# Mutational analysis of a minibinder against a GreA/GreB family elongation factor

The target was a GreA/GreB family elongation factor from Bacteroidia.

Target sequence: MKGNIKITELDYERLNSLISRAKTDSSIEFKNLDVLASEIKRATKVDSKKIEPEFVTMNSVVKVVTVGTNKPMTVKVVYPKDADFKKRHVSIFSPLGSALLGYKVGDTVSFEAPKGEIDIKIESIDYQPESSGDFSL

Starting minibinder: SEDESIIEKFIDILEAFRQAKNIEEAEDLVDEIMWMFDPDTLKELFEKAMEKYKKSKNKNGELKKELYLIIKLMANKSKFFRDFYKELKKQ

Predicted starting complex, target first:
Amino acid sequence: MKGNIKITELDYERLNSLISRAKTDSSIEFKNLDVLASEIKRATKVDSKKIEPEFVTMNSVVKVVTVGTNKPMTVKVVYPKDADFKKRHVSIFSPLGSALLGYKVGDTVSFEAPKGEIDIKIESIDYQPESSGDFSL
Amino acid sequence: SEDESIIEKFIDILEAFRQAKNIEEAEDLVDEIMWMFDPDTLKELFEKAMEKYKKSKNKNGELKKELYLIIKLMANKSKFFRDFYKELKKQ
């Protein structure tokens, strides 16, 4: 049973606009976009100054652990143009990035990979812009 | 500047691929790439790899072999790239 996610009003507005543009511009179908659009539409929206620090927001740095292997990974959830392989900046429109937004520390989320569904646990949020006072991102 | 951004991403990936010590590490890198980028960016990266592969004149050169492996590994992990790869081989 998936819980309702929590996101900031600012993240919702930016993502909603970006998803709309991506649907008109893309030459390939983004299965993840429809799921993401539905999730953010249902999400609890809060002011950026009121979101709790344990929730994944845009530009948050998140430590995750793969269920089963316990392999750790630290990623930053970013807009597509800011994705960076070496820095482990994952696109919000990627399988991994879209699975993380709005969930909280302790949650287990799933994304689809070429060889099947992968479950990851959100272990910690090492940086959340909102709780660090960074509202310019 | 979108072209510059994709070129930078591609160069970073190529450099990481060159550091891979074996096929298993190369597959892990491709998995990470497939998890981290949006589909449009992945398509652009794949097309860039195909473009450079076709332009490489040294059939036995390291660059051409590296590009072929990247293309093949991406095609193994995505039906979309697999279909596109098959169409290219017909040319």
């Amino acid at each position: 049973m998936k819980g309702n996610i929590k996101i900031t009003e600012l993240d919702y507005e930016r993502l909603n606009s970006l998803i709309s543009r991506a649907k008109t511009d893309s030459s390939i179908e983004f299965k993840n976009l429809d799921v993401l659009a539905s999730e953010i539409k249902r999400a609890t929206k809060v002011d950026s100054k009121k979101i709790e620090p344990e929730f994944v927001t845009m530009n948050s740095v998140v430590k995750v652990v793969t269920v089963g292997t316990n392999k750790p990974m630290t990623v930053k959830v970013v807009y597509p143009k800011d994705a960076d392989f070496k820095k482990r900046h994952v696109s919000i429109f990627s399988p991994l990035g879209s699975a993380l937004l709005g969930y909280k520390v302790g949650d287990t989320v799933s994304f689809e990979a070429p060889k099947g569904e992968i479950d990851i646990k959100i272990e910690s949020i090492d940086y959340q812009p909102e709780s660090s006072g960074d509202f310019s991102l | 500047s979108e072209d510059e951004s994709i070129i930078e991403k591609f160069i970073d990936i190529l450099e990481a691929f060159r550091q891979a010590k074996n096929i298993e590490e190369a597959e892990d890198l491709v998995d990470e790439i497939m998890w981290m980028f949006d589909p449009d960016t992945l398509k652009e990266l794949f097309e860039k790899a195909m473009e450079k592969y076709k332009k490489s004149k040294n059939k036995n050169g390291e660059l051409k072999k590296e590009l072929y492996l990247i293309i093949k590994l991406m095609a193994n992990k995505s039906k979309f790239f697999r279909d596109f790869y098959k169409e290219l081989k017909k040319q």

All structures and effects on binding described here were computed, not measured.

## Helix 1 and the target's F85–K86 segment

The first variant combined K9L and D12F and underperformed the starting design in silico. Binder K9 had rested against target A83, while binder D12 lay against target K86, near the like-charged D84. The variant could not be placed on the target with confidence, so neither mutation could be singled out as the cause.

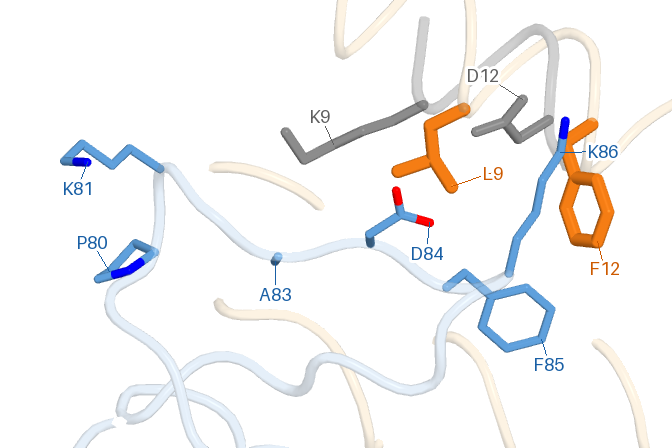
K9L and D12F near target A83, D84, F85 and K86, with old side chains in gray, new ones in orange and target residues in blue. In every panel, a dashed line is a polar contact in that particular model; the text follows the consensus of the predictions, so the two can differ.

E15Q was predicted to be neutral. The uncharged glutamine gave up the glutamate's salt bridge to target K86, but binder D12 formed one with the same lysine, which may have compensated. The starting design remained the incumbent.

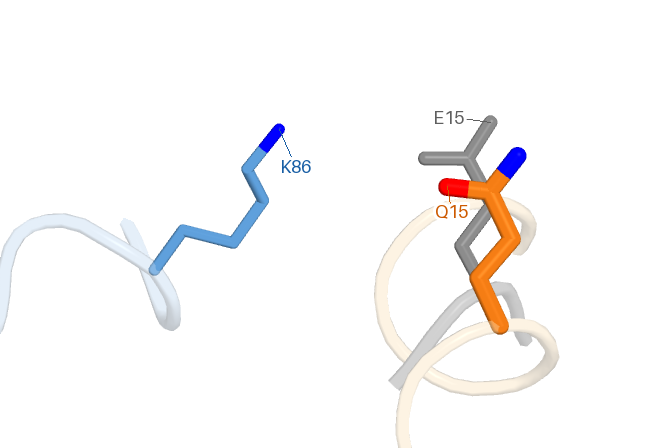
E15Q beside target K86.

## The end of helix 2 and the turn into helix 3

D38P was also expected to leave affinity essentially unchanged. In this binder loop, aspartate had touched target F93, whereas the proline ring reached F30 and S94 as well. Hydrogen bonds from the backbones of binder W35 and M36 to target S94 and S91 were lost, perhaps cancelling the gain. The mutation was not kept.

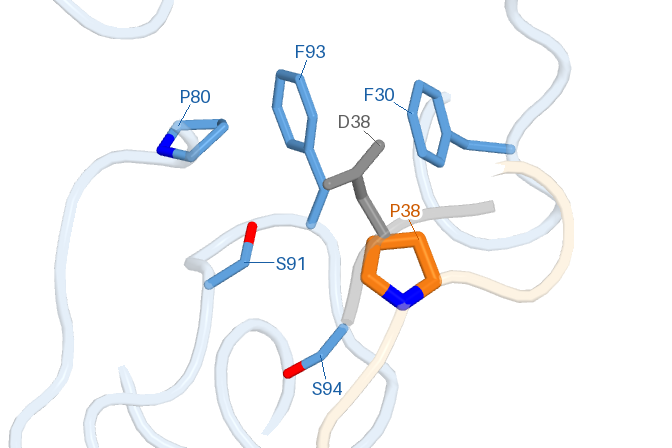
D38P among target F30, S91, F93 and S94.

Pairing E32V with D38L was predicted to be deleterious. Valine still touched target R88 but could not reproduce the salt bridge made by binder E32, and leucine lay against target E29 and P95 instead of F93. The binder shifted, losing the same backbone hydrogen bonds and bringing its D40 near target E29. Lost attraction and new repulsion could both have contributed.

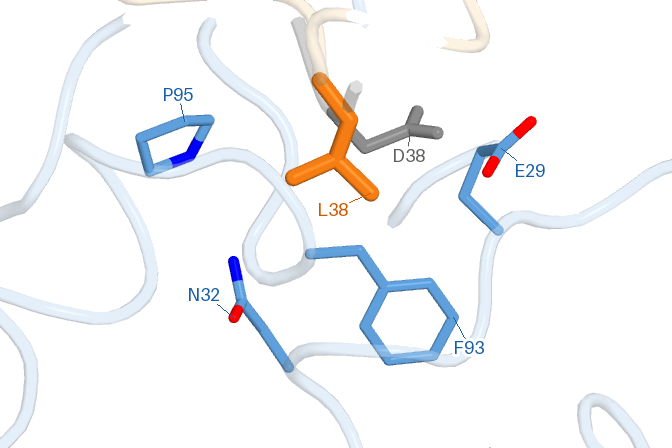
D38L with target E29, N32, F93 and P95, the old binder superimposed on the new pose.

The variant carrying K9L and D40E was expected to enhance affinity and became the incumbent. Leucine in helix 1 met target F85 rather than A83, a natural pairing of an aliphatic side chain with an aromatic ring, and binder D12 gained a salt bridge to target K86. E40 only grazed target S27 and I28, whereas D40 had hydrogen-bonded to S26 and touched F30. Neither mutation was isolated, but K9L was evidently tolerable, casting suspicion on D12F in the first variant.

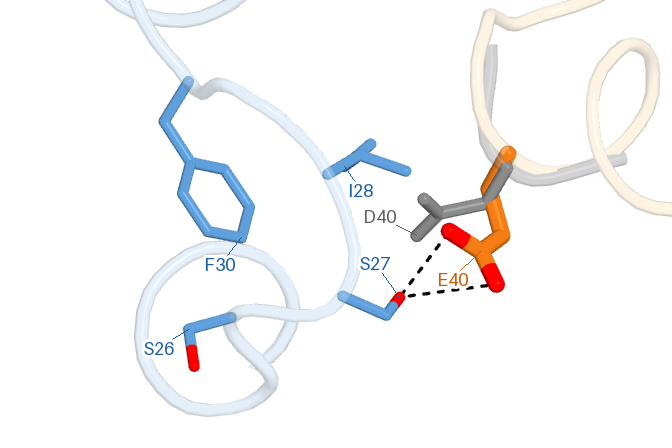
D40E near target S26, S27, I28 and F30.

## Side chains around the target's F85 and P114

L9I together with M34R was predicted to be strongly deleterious. Isoleucine, branched close to the backbone, lost the leucine's contact with target F85 and only brushed A83. In helix 2, arginine reached target P114, whereas methionine had skimmed P95. Poorer packing at F85 and a charge placed against a nonpolar ring were both plausible costs.

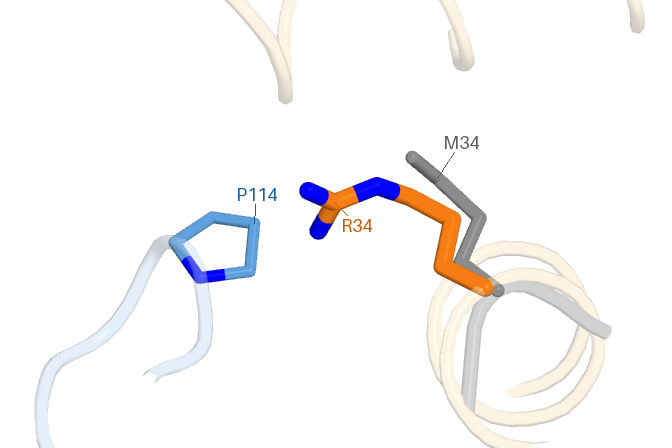
M34R beside target P114.

A variant with L29V and T41I underperformed the incumbent in silico. Binder L29 had leaned on target F85 from helix 2, and the shorter valine made no lasting contact. Binder position 41 stayed clear of the target with either side chain. The lost F85 contact was the visible change, although an indirect effect of T41I could not be excluded.

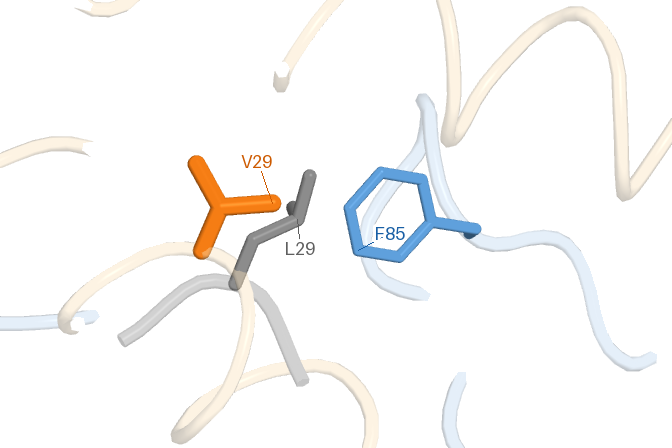
L29V beside target F85.

M36F alone was expected to hurt binding. The binder's methionine had fitted among target F85, R88 and V90. Phenylalanine kept R88, V90 and the backbone hydrogen bonds, and added M73 and L96, but no longer touched F85; nor did binder I13 and A16. The rigid ring probably suited this site less well than a flexible chain, despite reaching more residues.

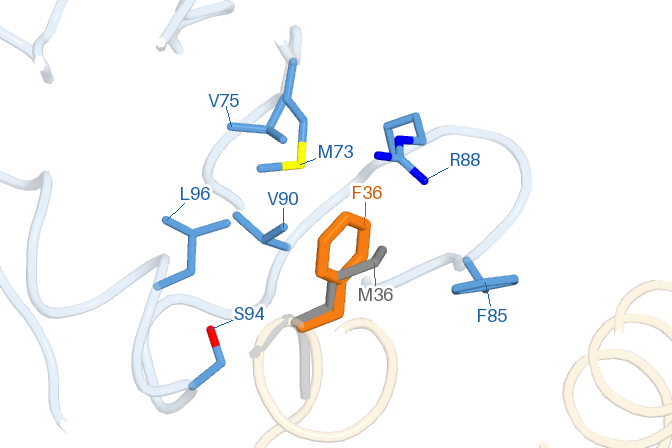
M36F among target M73, V75, F85, R88, V90, S94 and L96.

Combining E15S with M36Q was likewise predicted to reduce affinity. Serine dropped the salt bridge to target K86. Glutamine still touched target F85 and V90 but lost R88 and the backbone hydrogen bonds to S91 and S94, and the neighboring binder residues 35, 37 and 38 also shed contacts. Since E15Q had been tolerated, the likelier cause was the polar amide at a largely hydrophobic site.

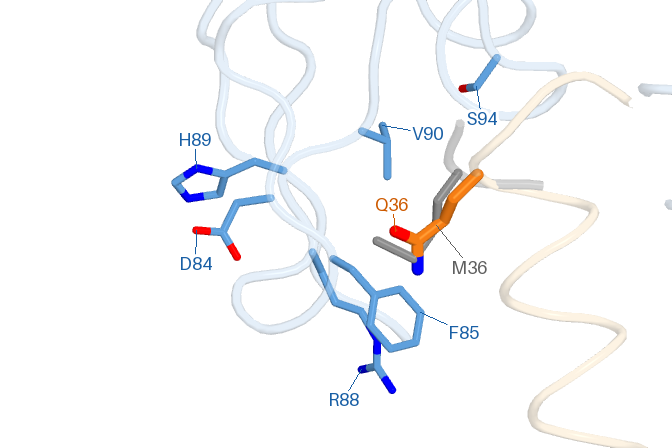
M36Q among target D84, F85, R88, V90 and S94.

The single mutation L9E was predicted to be deleterious. Glutamate stayed against target F85 and even hydrogen-bonded to its backbone, but it brought a negative charge close to target D84. The salt bridge from binder D12 to target K86 also disappeared. The new hydrogen bond apparently did not repay these electrostatic costs.

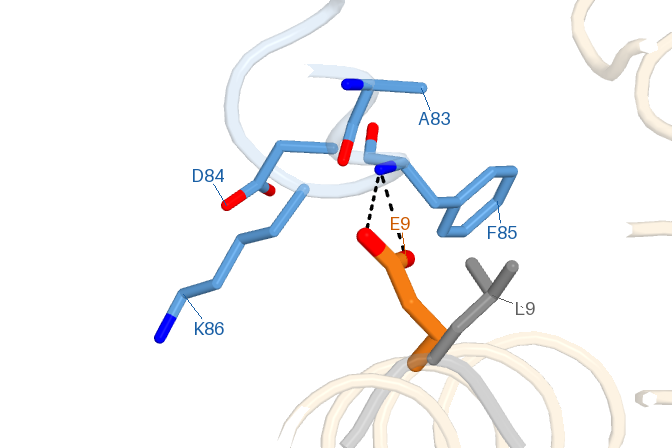
L9E beside target A83, D84, F85 and K86.

## The target's F111 patch and K86

W35A with K59E was expected to weaken binding. The binder's tryptophan had spanned target M73, F111 and I118. Alanine kept the backbone hydrogen bonds to target S94 and L96, but of that hydrophobic patch it reached only F111. Binder position 59 lay in a loop with no lasting target contact before or after, so removal of the large indole ring was the more likely explanation.

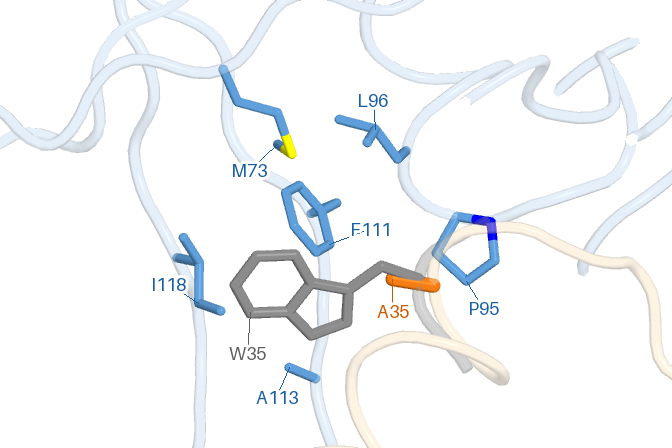
W35A with target M73, P95, L96, F111, A113 and I118.

E15W underperformed in silico. Tryptophan gave up the salt bridge to target K86 and found no stable contact of its own. Glutamine had lost that bridge without a predicted penalty, albeit in the starting design, so the contacts did not fully explain this result.

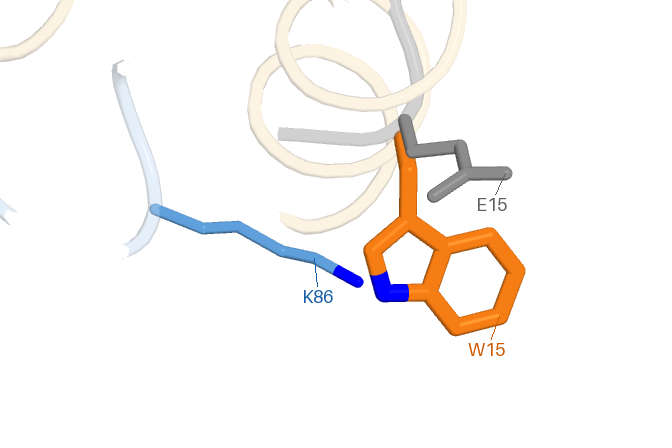
E15W beside target K86.

## Binder positions 32 to 38 and helix 1

F37I and D38P together were predicted to be beneficial, and this variant became the incumbent. Binder F37 had touched target A83, D84 and F85, whereas isoleucine kept only F85. Proline again extended the aspartate's contact with target F93 to F30 and S94.

The binder shifted: its E32 reached target M73, and its E40 touched F30 and hydrogen-bonded to the K31 backbone. Meanwhile, binder A16 and L29 left target F85, and W35 lost its hydrogen bond to S94. Because D38P had been neutral in the starting design, the gain may have come from F37I or from the combination, with a smaller side chain and a stiffer loop reseating the binder.

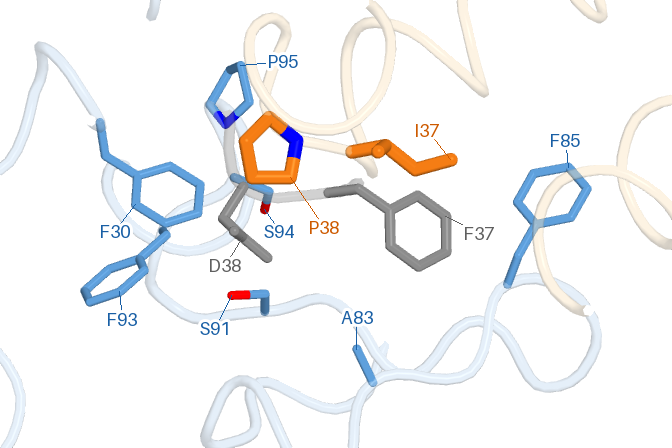
F37I and D38P with target F30, A83, F85, S91, F93, S94 and P95.

M34F was expected to help, and it was carried forward into a new incumbent. Methionine had made only glancing contact with target P95, whereas phenylalanine settled against P114. Binder L29 regained target F85 and binder K77 moved from P114 to K115, although the E40 hydrogen bond was lost. Aromatic rings stack favorably against proline, which probably explained the gain. Arginine had also reached P114 in a variant that fared poorly, suggesting that the kind of side chain mattered, although L9I clouded that comparison.

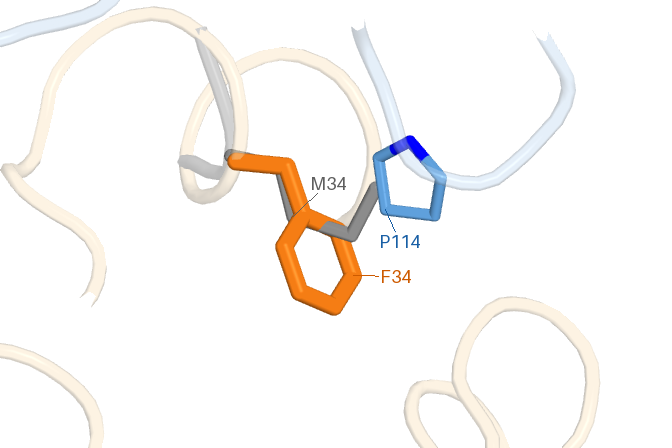
M34F beside target P114.

Introducing L9E and M36F together was predicted to reduce affinity sharply. Glutamate kept only a marginal contact with target F85. Phenylalanine added target M73 and L96 to the methionine's partners and this time retained F85, so losing that contact could not be the whole explanation for its poor record. Binder E32, P38 and P39 lost contacts with target M73, S91 and P95, respectively, consistent with a bulky ring disturbing the surrounding fit. Each mutation had also underperformed alone in an earlier incumbent.

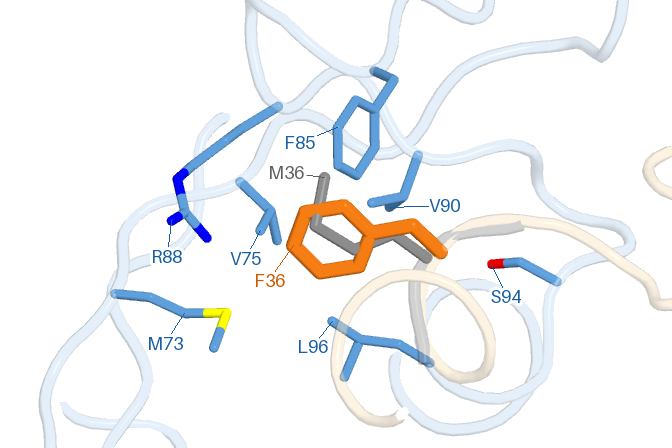
M36F among target M73, V75, F85, R88, V90, S94 and L96.

The pair I13V and E32Q was predicted to be neutral and was not kept. Valine preserved the isoleucine's contact with target F85. Glutamine lost the contact with target M73 and replaced the salt bridge to R88 with a hydrogen bond. A polar partner for that arginine thus appeared sufficient, even without a charge.

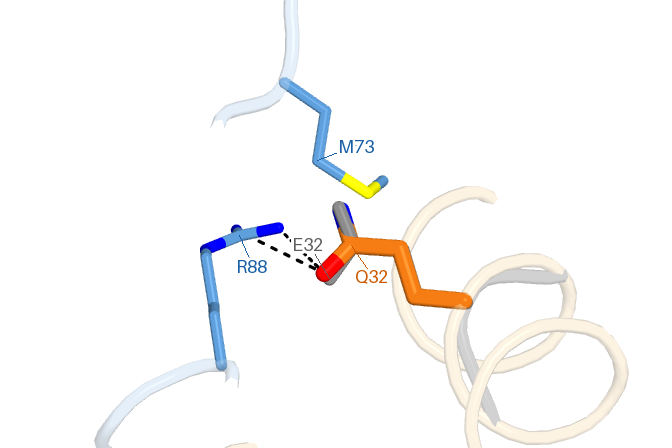
E32Q with target M73 and R88.

## What the target favors

The best design carried K9L, M34F, F37I, D38P and D40E. It far outperformed the starting design in silico, and its interface was predicted with confidence.

Final minibinder: SEDESIIELFIDILEAFRQAKNIEEAEDLVDEIFWMIPPETLKELFEKAMEKYKKSKNKNGELKKELYLIIKLMANKSKFFRDFYKELKKQ

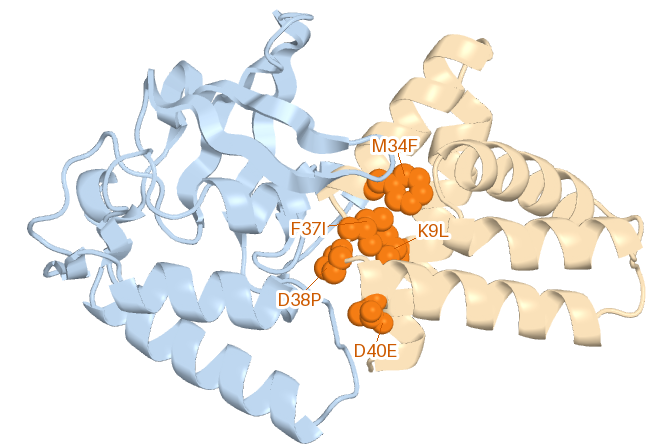
The final complex, with the target in pale blue, the binder in pale orange and side chains that differ from the start as orange spheres.

The predictions favored a nonpolar cluster around target F85, formed by binder L9, I13, L29, I33, M36 and I37. Leucine was preferred at positions 9 and 29, valine appeared acceptable at 13, and flexible methionine was the best residue tried at 36. Aromatic side chains suited positions 34 and 35, with phenylalanine against target P114 and tryptophan across M73, F111 and I118, its backbone hydrogen-bonded to L96. Proline at 38, accompanied by isoleucine at 37, suited the target's S91, F93 and S94.

Around this core, the predictions favored polar partners for the target's basic residues: binder D12 for K86, and glutamate or glutamine at 32 for R88. Binder D28 also paired with target K71, although that position was never varied. They disfavored an acid at binder position 9 near target D84, phenylalanine at 36 and tryptophan at 15. Less certainly, because these mutations came in pairs, they argued against phenylalanine at 12, arginine at 34, glutamine at 36 and shortening the side chains at 29 or 35.